# Nanobody edits against a Pseudomonas HicB-like antitoxin

The target is a HicB-like antitoxin of toxin-antitoxin system domain-containing protein from Pseudomonas.

Target sequence: MHYPIIIEWGDERTAPGIEIPDIPGAVTAGATFEEAYDAAIEIVQTLLQKIRAEGLQIPLPTSVNKHRDNPEFAGRGWGMLKI

Starting nanobody, numbered sequentially along its chain: QVQLVESGGGSVQAGGSLRLSCAASGTVSNIILLGWFRQAPGKEREGVAALFVRNGPTYYADSVKGRFTVSLDNAKNTVYLQMNSLKPEDTALYYCAALTQGYRGGSISRINEYWGQGTQVTVSA

Predicted complex (target, then binder):
């Protein structure tokens, strides 16, 4: 499964970070983008595993194009998180 | 830390309705998911309904779809479960649970679980 992600690349003053629109409230940050990305994989895998273990349907990924129309995400950078 | 307190359980005849409440307190800003879970005697715990706190979708077990509705009062950090058309099979101890994000090694990469004490729902034929 491929979840669209919002990427904050960071700079000297701000840490890189990731938001996952199809998993509302899930955000990660790290000293590097790679750390934020690896944390996002672990967070999503753990969350989906716990939801499935309780017999509930999991949040499914949607397309980046659906999220680009949301004004809260205007002007943001996009990537994909493979799960 | 998150603390969860359930209320609203009780006894009702089949076809009746109950509304459960679960108030969340503590570091509630870290909550990603709030949900209702149940366990009948001799059975494994199962998820009933859940929602993502931040404008997210709701999810239901197939056995309760169309009968149960989960909702959130964001201002009070309280999740509700409206249970309609109750059946004897819905008899169980109902728990509220929260999944939160936390830190590991300086990154936000940890999911924590918090559970309430449970509230009994008994549905008689």
């Amino acid at each position: 499964m491929h979840y669209p992600i919002i990427i904050e690349w960071g700079d000297e003053r701000t840490a890189p970070g990731i938001e996952i629109p199809d998993i509302p409230g899930a955000v990660t940050a790290g000293a590097t983008f790679e750390e934020a990305y690896d944390a996002a994989i672990e967070i999503v895998q753990t969350l989906l595993q716990k939801i499935r273990a309780e017999g509930l349907q999991i949040p499914l990924p949607t397309s980046v194009n659906k999220h680009r129309d949301n004004p809260e995400f205007a002007g943001r950078g996009w990537g994909m998180l493979k799960i | 830390q998150v603390q969860l307190v359930e209320s609203g359980g009780g006894s009702v005849q089949a076809g009746g309705s109950l509304r459960l409440s679960c108030a969340a307190s503590g570091t509630v800003s870290n909550i990603i998911l709030l949900g209702w879970f149940r366990q009948a005697p001799g059975k494994e715990r199962e998820g009933v309904a859940a929602l993502f706190v931040r404008n997210g979708p709701t999810y239901y077990a197939d056995s309760v779809k169309g009968r149960f509705t989960v909702s959130l009062d964001n201002a009070k950090n309280t999740v509700y479960l409206q249970m309609n058309s109750l059946k004897p099979e819905d008899t169980a101890l109902y728990y509220c649970a929260a999944l939160t994000q936390g830190y590991r090694g300086g990154s936000i990469s940890r999911i924590n679980e918090y559970w309430g004490q449970g509230t009994q729902v008994t549905v008689s034929a």

All structures and outcomes here are model predictions, and none has been tested in the laboratory.

1. The binder's L99, in CDR3, rests against L47 and K50 in a target helix. What consequence does L99Y have for predicted binding? Essentially none, so the starting design remains the current lead. Tyrosine meets the same residues, which suggests that there is room for a ring here but no reward for it.

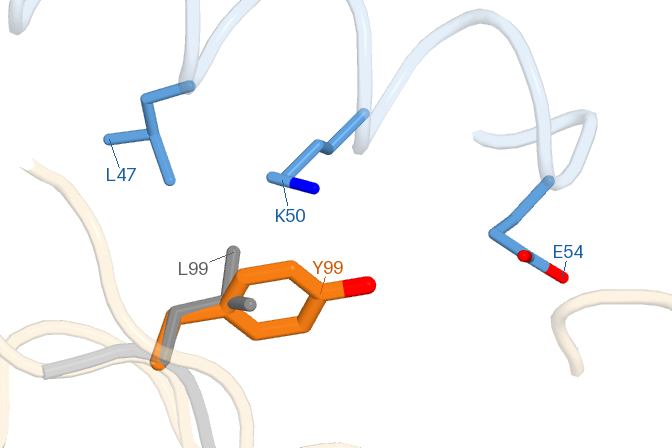
L99Y beside target L47, K50 and E54, with the old side chain in gray, the new one in orange and target residues in blue. In every panel, a dashed line is a polar contact in that particular model; a bond that most other predictions lack is treated as absent in the text.

2. The binder's F52, in CDR2, sits among the target's nonpolar I23, P24, L47 and P59. What is the predicted binding verdict on F52G? Strongly unfavorable, and the edit is dropped. The model cannot place this candidate reliably. Glycine has no side chain, so it probably leaves a hydrophobic pocket empty.

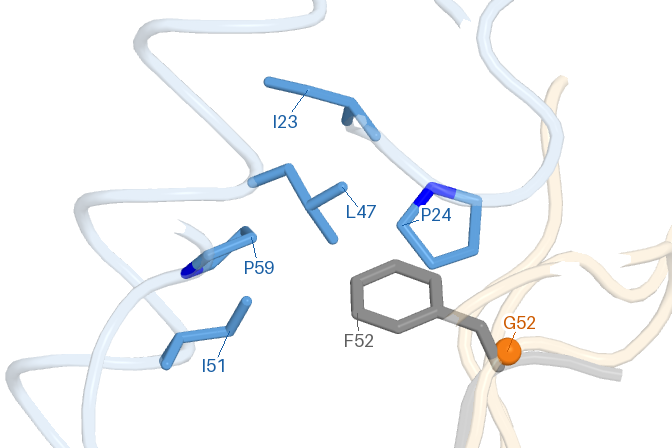
F52G with target I23, P24, L47, I51 and P59.

3. In CDR1, I32 only grazes the target loop at P24, G25 and A26. Is I32L worth making? Probably, yes. A large gain in binding is predicted, and this candidate becomes the current lead. L32 settles against target G25 and A26. Leucine branches farther from the backbone than isoleucine, which may let it lie closer to these small residues.

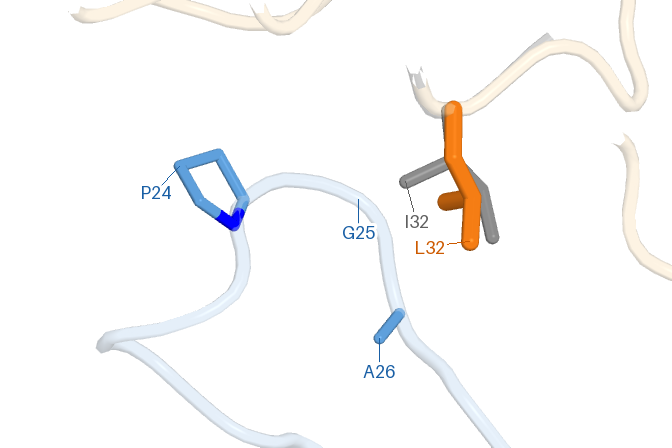
I32L with target P24, G25 and A26.

4. In the current lead, F52 still contacts target I23, P24, L47 and P59. Would F52P be a step backward? Yes, predicted binding worsens sharply, so F52 stays. No dependable binding arrangement emerges. Proline is nonpolar, but it likely falls short of the space phenylalanine fills, and it may also distort the CDR2 backbone.

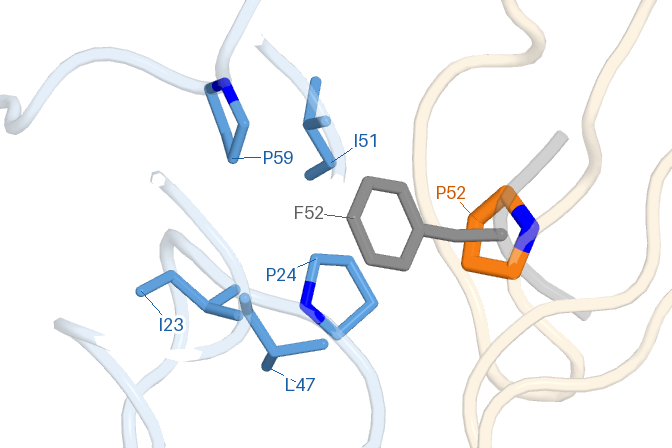
F52P with target I23, P24, L47, I51 and P59.

5. The binder's L32 lies against target G25 and A26, while Y59 in CDR2 covers the target loop at Q57, I58 and P59. If we make L32D and Y59F, do we lose affinity? Yes, predicted affinity falls steeply, and neither edit is kept. The complex becomes too uncertain to read contacts from. Burying aspartate's charge could be costly, and losing tyrosine's hydroxyl could matter too, but the pair does not separate these effects.

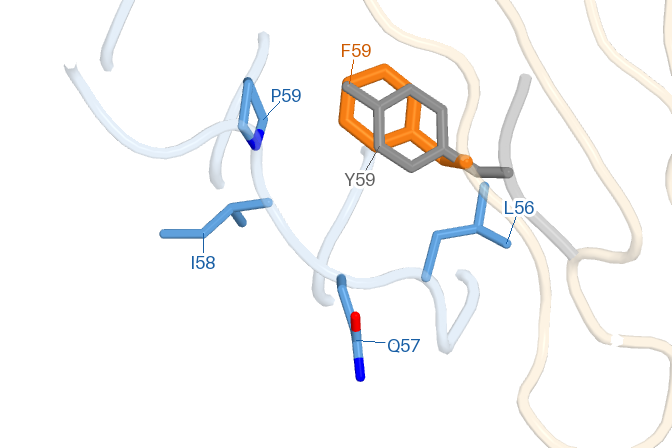
Y59F with target L56, Q57, I58 and P59.

6. F52 occupies the target's nonpolar pocket, and Q101 in CDR3 hydrogen-bonds to the backbone of target V27 while touching I43. Is combining F52I and Q101Y a gain or a loss for predicted binding? Seemingly a large loss, leaving the current lead unchanged. The model finds no convincing way to seat the binder. Isoleucine may underfill the pocket, and tyrosine may be unable to reproduce glutamine's hydrogen bond. Either or both could be responsible.

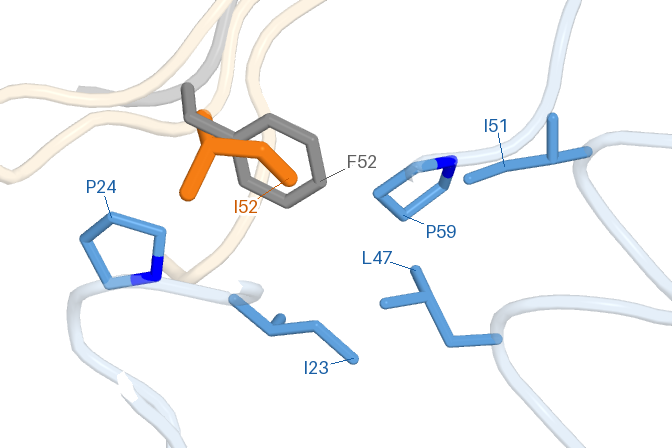
F52I with target I23, P24, L47, I51 and P59.

7. L32 contacts target G25 and A26, and E113 in CDR3 forms a salt bridge with target K50. What do L32F and E113D together do to predicted binding? It becomes much weaker, and both are discarded. The binder's placement is unresolved. A phenyl ring may crowd the target loop, while aspartate keeps the negative charge but may be too short to reach the lysine.

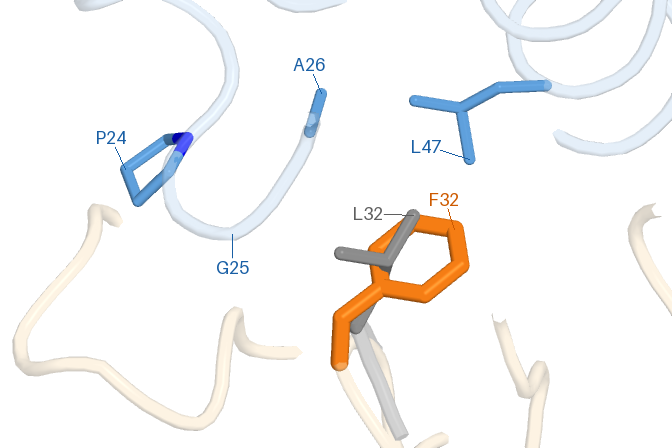
L32F with target P24, G25, A26 and L47.

8. R54, in CDR2, leans on target P24 and G25. What is the predicted verdict on R54K? Indifferent, with no real change, so the current lead keeps arginine. K54 holds those contacts and adds a salt bridge to target E72. That bridge brings no evident benefit, perhaps because water competes well for exposed charges.

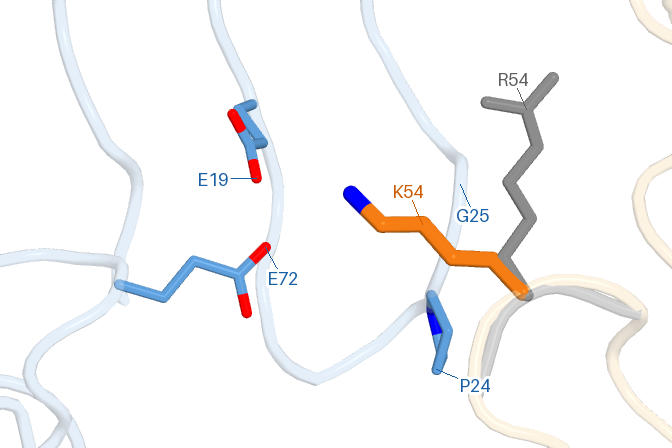
R54K with target E19, P24, G25 and E72.

9. The binder's Y59 stretches across target Q57, I58 and P59. Is Y59G worth making? Probably not: binding is predicted to fall a long way, and tyrosine stays. G59 merely brushes target L56 and Q57. The broad ring seems to supply packing against this loop that a bare backbone cannot replace.

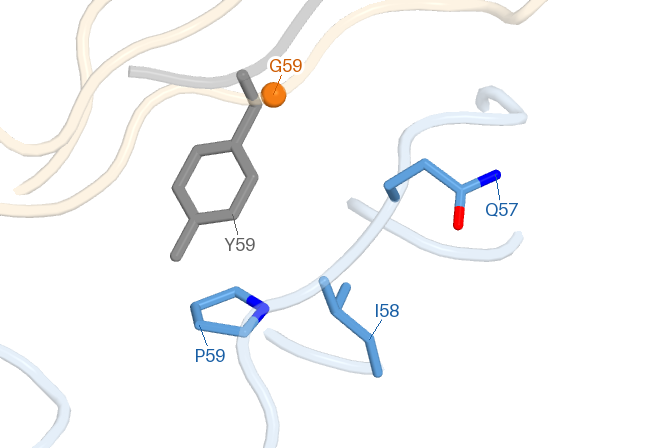
Y59G with target Q57, I58 and P59.

10. L32 sits against target G25 and A26. Would L32V be a step backward? Yes, a large one in predicted binding, and leucine is retained. V32 makes only glancing contact with target P24, G25 and L47. Valine, like the original isoleucine, branches right beside the backbone, so this site appears to need leucine's shape as well as its hydrophobicity.

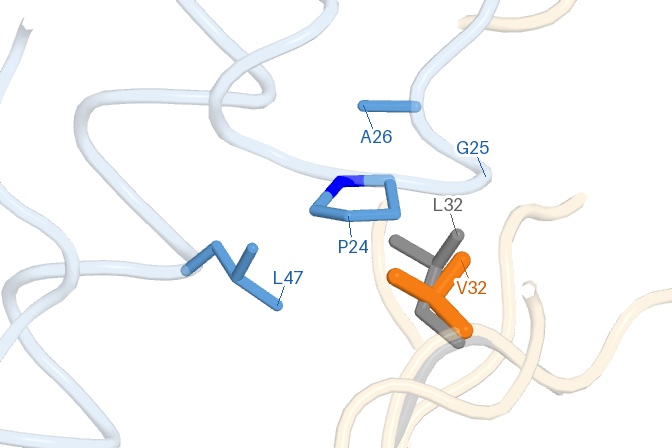
L32V with target P24, G25, A26 and L47.

11. The small S109, in CDR3, touches A39 in the target helix. If we make S109W, do we lose affinity? Yes, predicted affinity drops heavily, and the edit is set aside. The model yields no trustworthy complex. Tryptophan is probably too bulky for a spot where serine already reaches the helix.

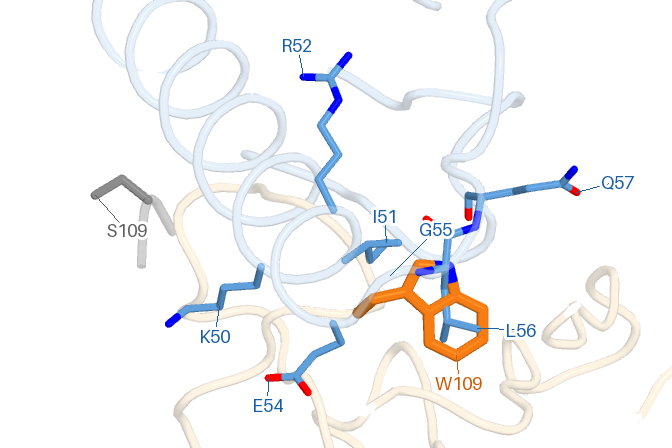
S109W laid onto the earlier design's pose, with target K50, I51, R52, E54, G55, L56 and Q57.

12. In CDR3, I108 skims the target strand V27 to A29 and the helix residues A39 and I43, while I111 presses on target I43, T46 and K50. Is I108K with I111L a gain or a loss for predicted binding? Seemingly a loss, plain though not drastic, so the current lead stands. K108 skims the same surface. L111 keeps I43 and T46 but trades K50 for L47, and the binder's L99 loses its own contact with L47. Either that reshuffling or a charge beside a mostly nonpolar patch might explain the decline.

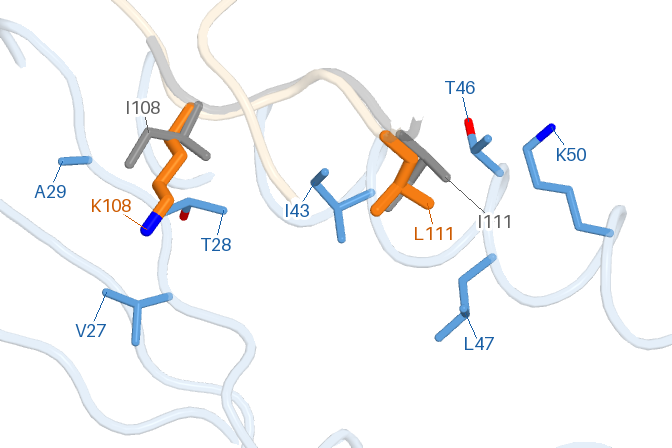
I111L and I108K with target V27, T28, A29, I43, T46, L47 and K50.

13. L33 in CDR1 contacts target I51, and S107 in CDR3 lies at the fringe of target A29, G30 and A39. What consequence do L33F and S107Y have for predicted binding? It becomes clearly stronger, and this candidate takes over as the current lead. F33 keeps I51 and reaches L56, while Y107 spreads over target A15, A29, G30 and A31. The binder's I108 also gains packing with target V27, and E113 with K50. Both rings plausibly cover surface that the smaller residues missed, though neither can be credited alone.

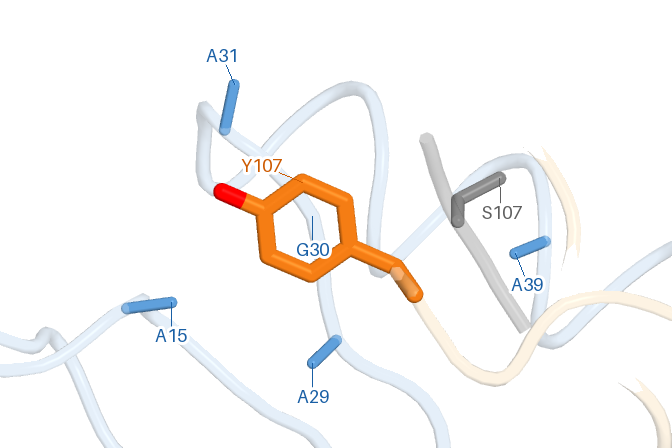
S107Y with target A15, A29, G30, A31 and A39.

14. With F33 and Y107 in place, R54 still rests on target P24 and G25. What is the predicted verdict on R54K in this setting? No real change, and arginine again stays. Lysine keeps both contacts, this time without a bridge to target E72. The similar outcome with and without that bridge suggests that it contributes little.

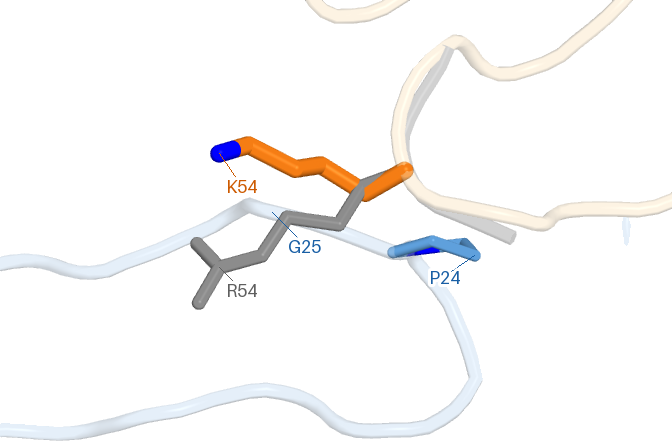
R54K with target P24 and G25.

15. F52 nestles among target I23, P24, L47 and P59, and the binder's P57, also in CDR2, just reaches target P24. Are F52Y and P57D worth making together? Probably not; a severe fall in binding is predicted, and neither is carried forward. The candidate has no well-defined position on the target. Tyrosine may push a hydroxyl into a nonpolar pocket, while aspartate adds charge and removes proline's backbone restraint. Their shares of the loss are unknown.

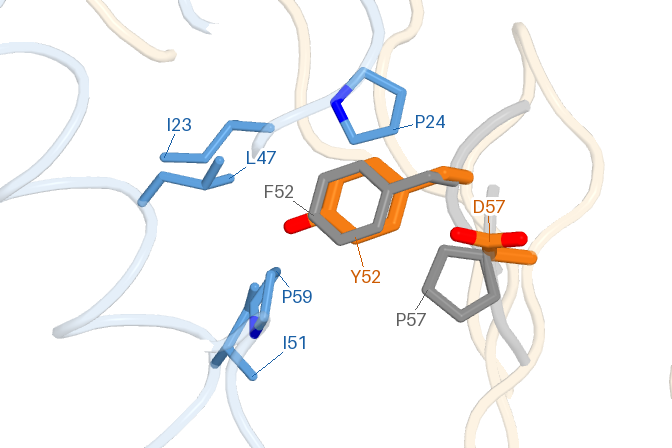
F52Y and P57D with target I23, P24, L47, I51 and P59.

16. L99 contacts target L47 and K50 in the current lead. Would L99Y now be a step backward? No, in predicted binding it is more like standing still, and leucine remains. Y99 keeps both partners and extends to target I51. The added contact does not translate into a gain, so the position seems to accept either residue about equally.

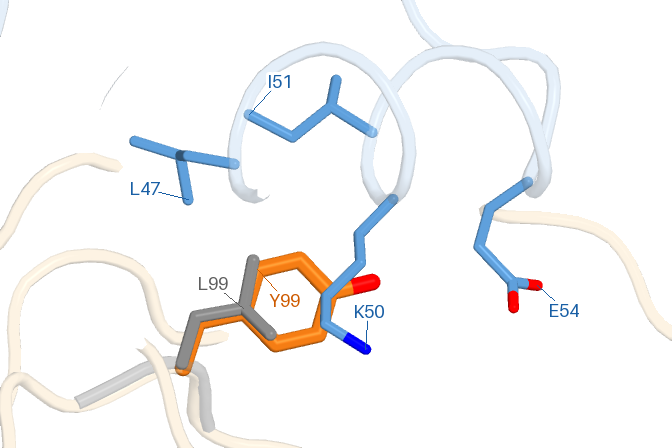
L99Y with target L47, K50, I51 and E54.

17. L32 meets target G25 and A26, and L99 meets target L47 and K50. If we make L32F and L99I, do we lose affinity? Yes, predicted affinity falls greatly, and both leucines stay. F32 leaves the loop for target L47, and I99 keeps L47 but loses K50. Elsewhere, F33 loses target L56 and Y107 loses target A15, hinting that the whole binder shifts. L32F has now appeared in two poor candidates, which makes it suspect, although it is never tried alone.

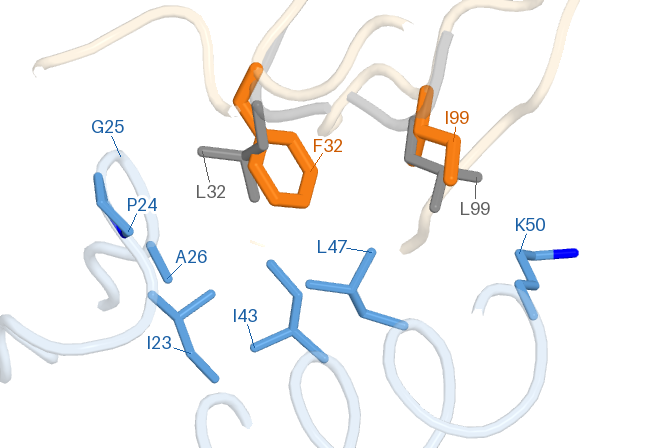
L32F and L99I with target I23, P24, G25, A26, I43, L47 and K50.

18. R54 lies along target P24 and G25, while E113 both packs against target K50 and pairs with its charge. Is R54I with E113Q a gain or a loss for predicted binding? Seemingly a large loss, and the current lead is unchanged. I54 keeps the loop contacts, but Q113 offers K50 a hydrogen bond in place of the salt bridge. The binder's F37 picks up target L56 and its P57 picks up P24, whereas L32 loses A26 and I108 loses V27. The missing charge pair is a plausible cause, though R54I may contribute.

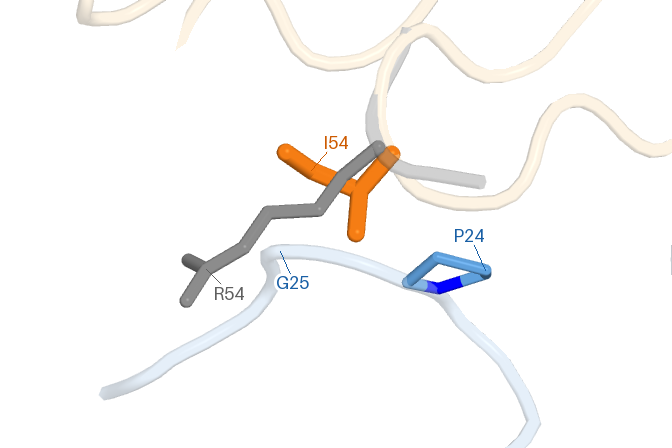
R54I with target P24 and G25.

The best design overall is candidate 13, which carries I32L, L33F and S107Y and is predicted to bind far better than the starting nanobody, with a confidently modelled interface.

Final sequence: QVQLVESGGGSVQAGGSLRLSCAASGTVSNILFLGWFRQAPGKEREGVAALFVRNGPTYYADSVKGRFTVSLDNAKNTVYLQMNSLKPEDTALYYCAALTQGYRGGYISRINEYWGQGTQVTVSA

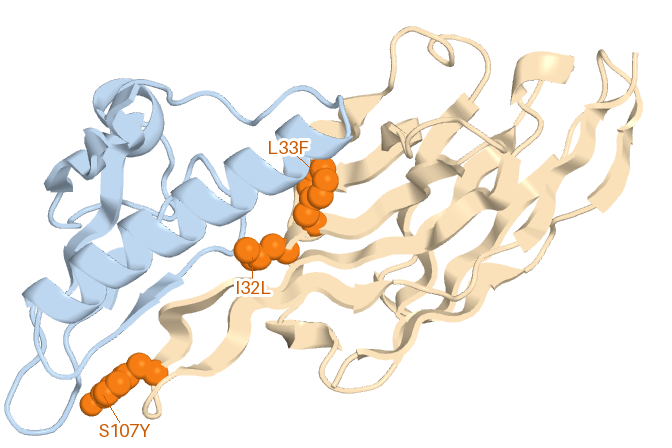
The whole final complex, with the target in pale blue, the binder in pale orange and side chains that differ from the start as orange spheres.

For this target, the predictions favor closely fitted nonpolar and aromatic side chains. The clearest preferences are leucine at binder position 32 against target G25 and A26, phenylalanine at 52 among target I23, P24, L47 and P59, and tyrosine's ring at 59 over target Q57 to P59. F33 and Y107 are favored as a pair, extending coverage to target L56 and the small residues around G30.

Along the target helix, the predictions support keeping the binder's I111, a small residue at 109, and glutamate at 113 opposite target K50, although the edits at 111 and 113 only come in pairs. The same caution applies to Q101 and I108, which hydrogen-bond to the target backbone at V27 and A29, respectively. Framework residues F37, R45 and G47 hold target E54 through packing, a salt bridge and a backbone hydrogen bond, but are never varied. Position 99 tolerates leucine or tyrosine, and position 54 arginine or lysine.

The predictions argue against valine or isoleucine at 32, glycine or proline at 52, glycine at 59 and tryptophan at 109. Less certainly, they discourage other replacements for L32 and F52, new charges beside nonpolar patches, and shortening or neutralizing E113.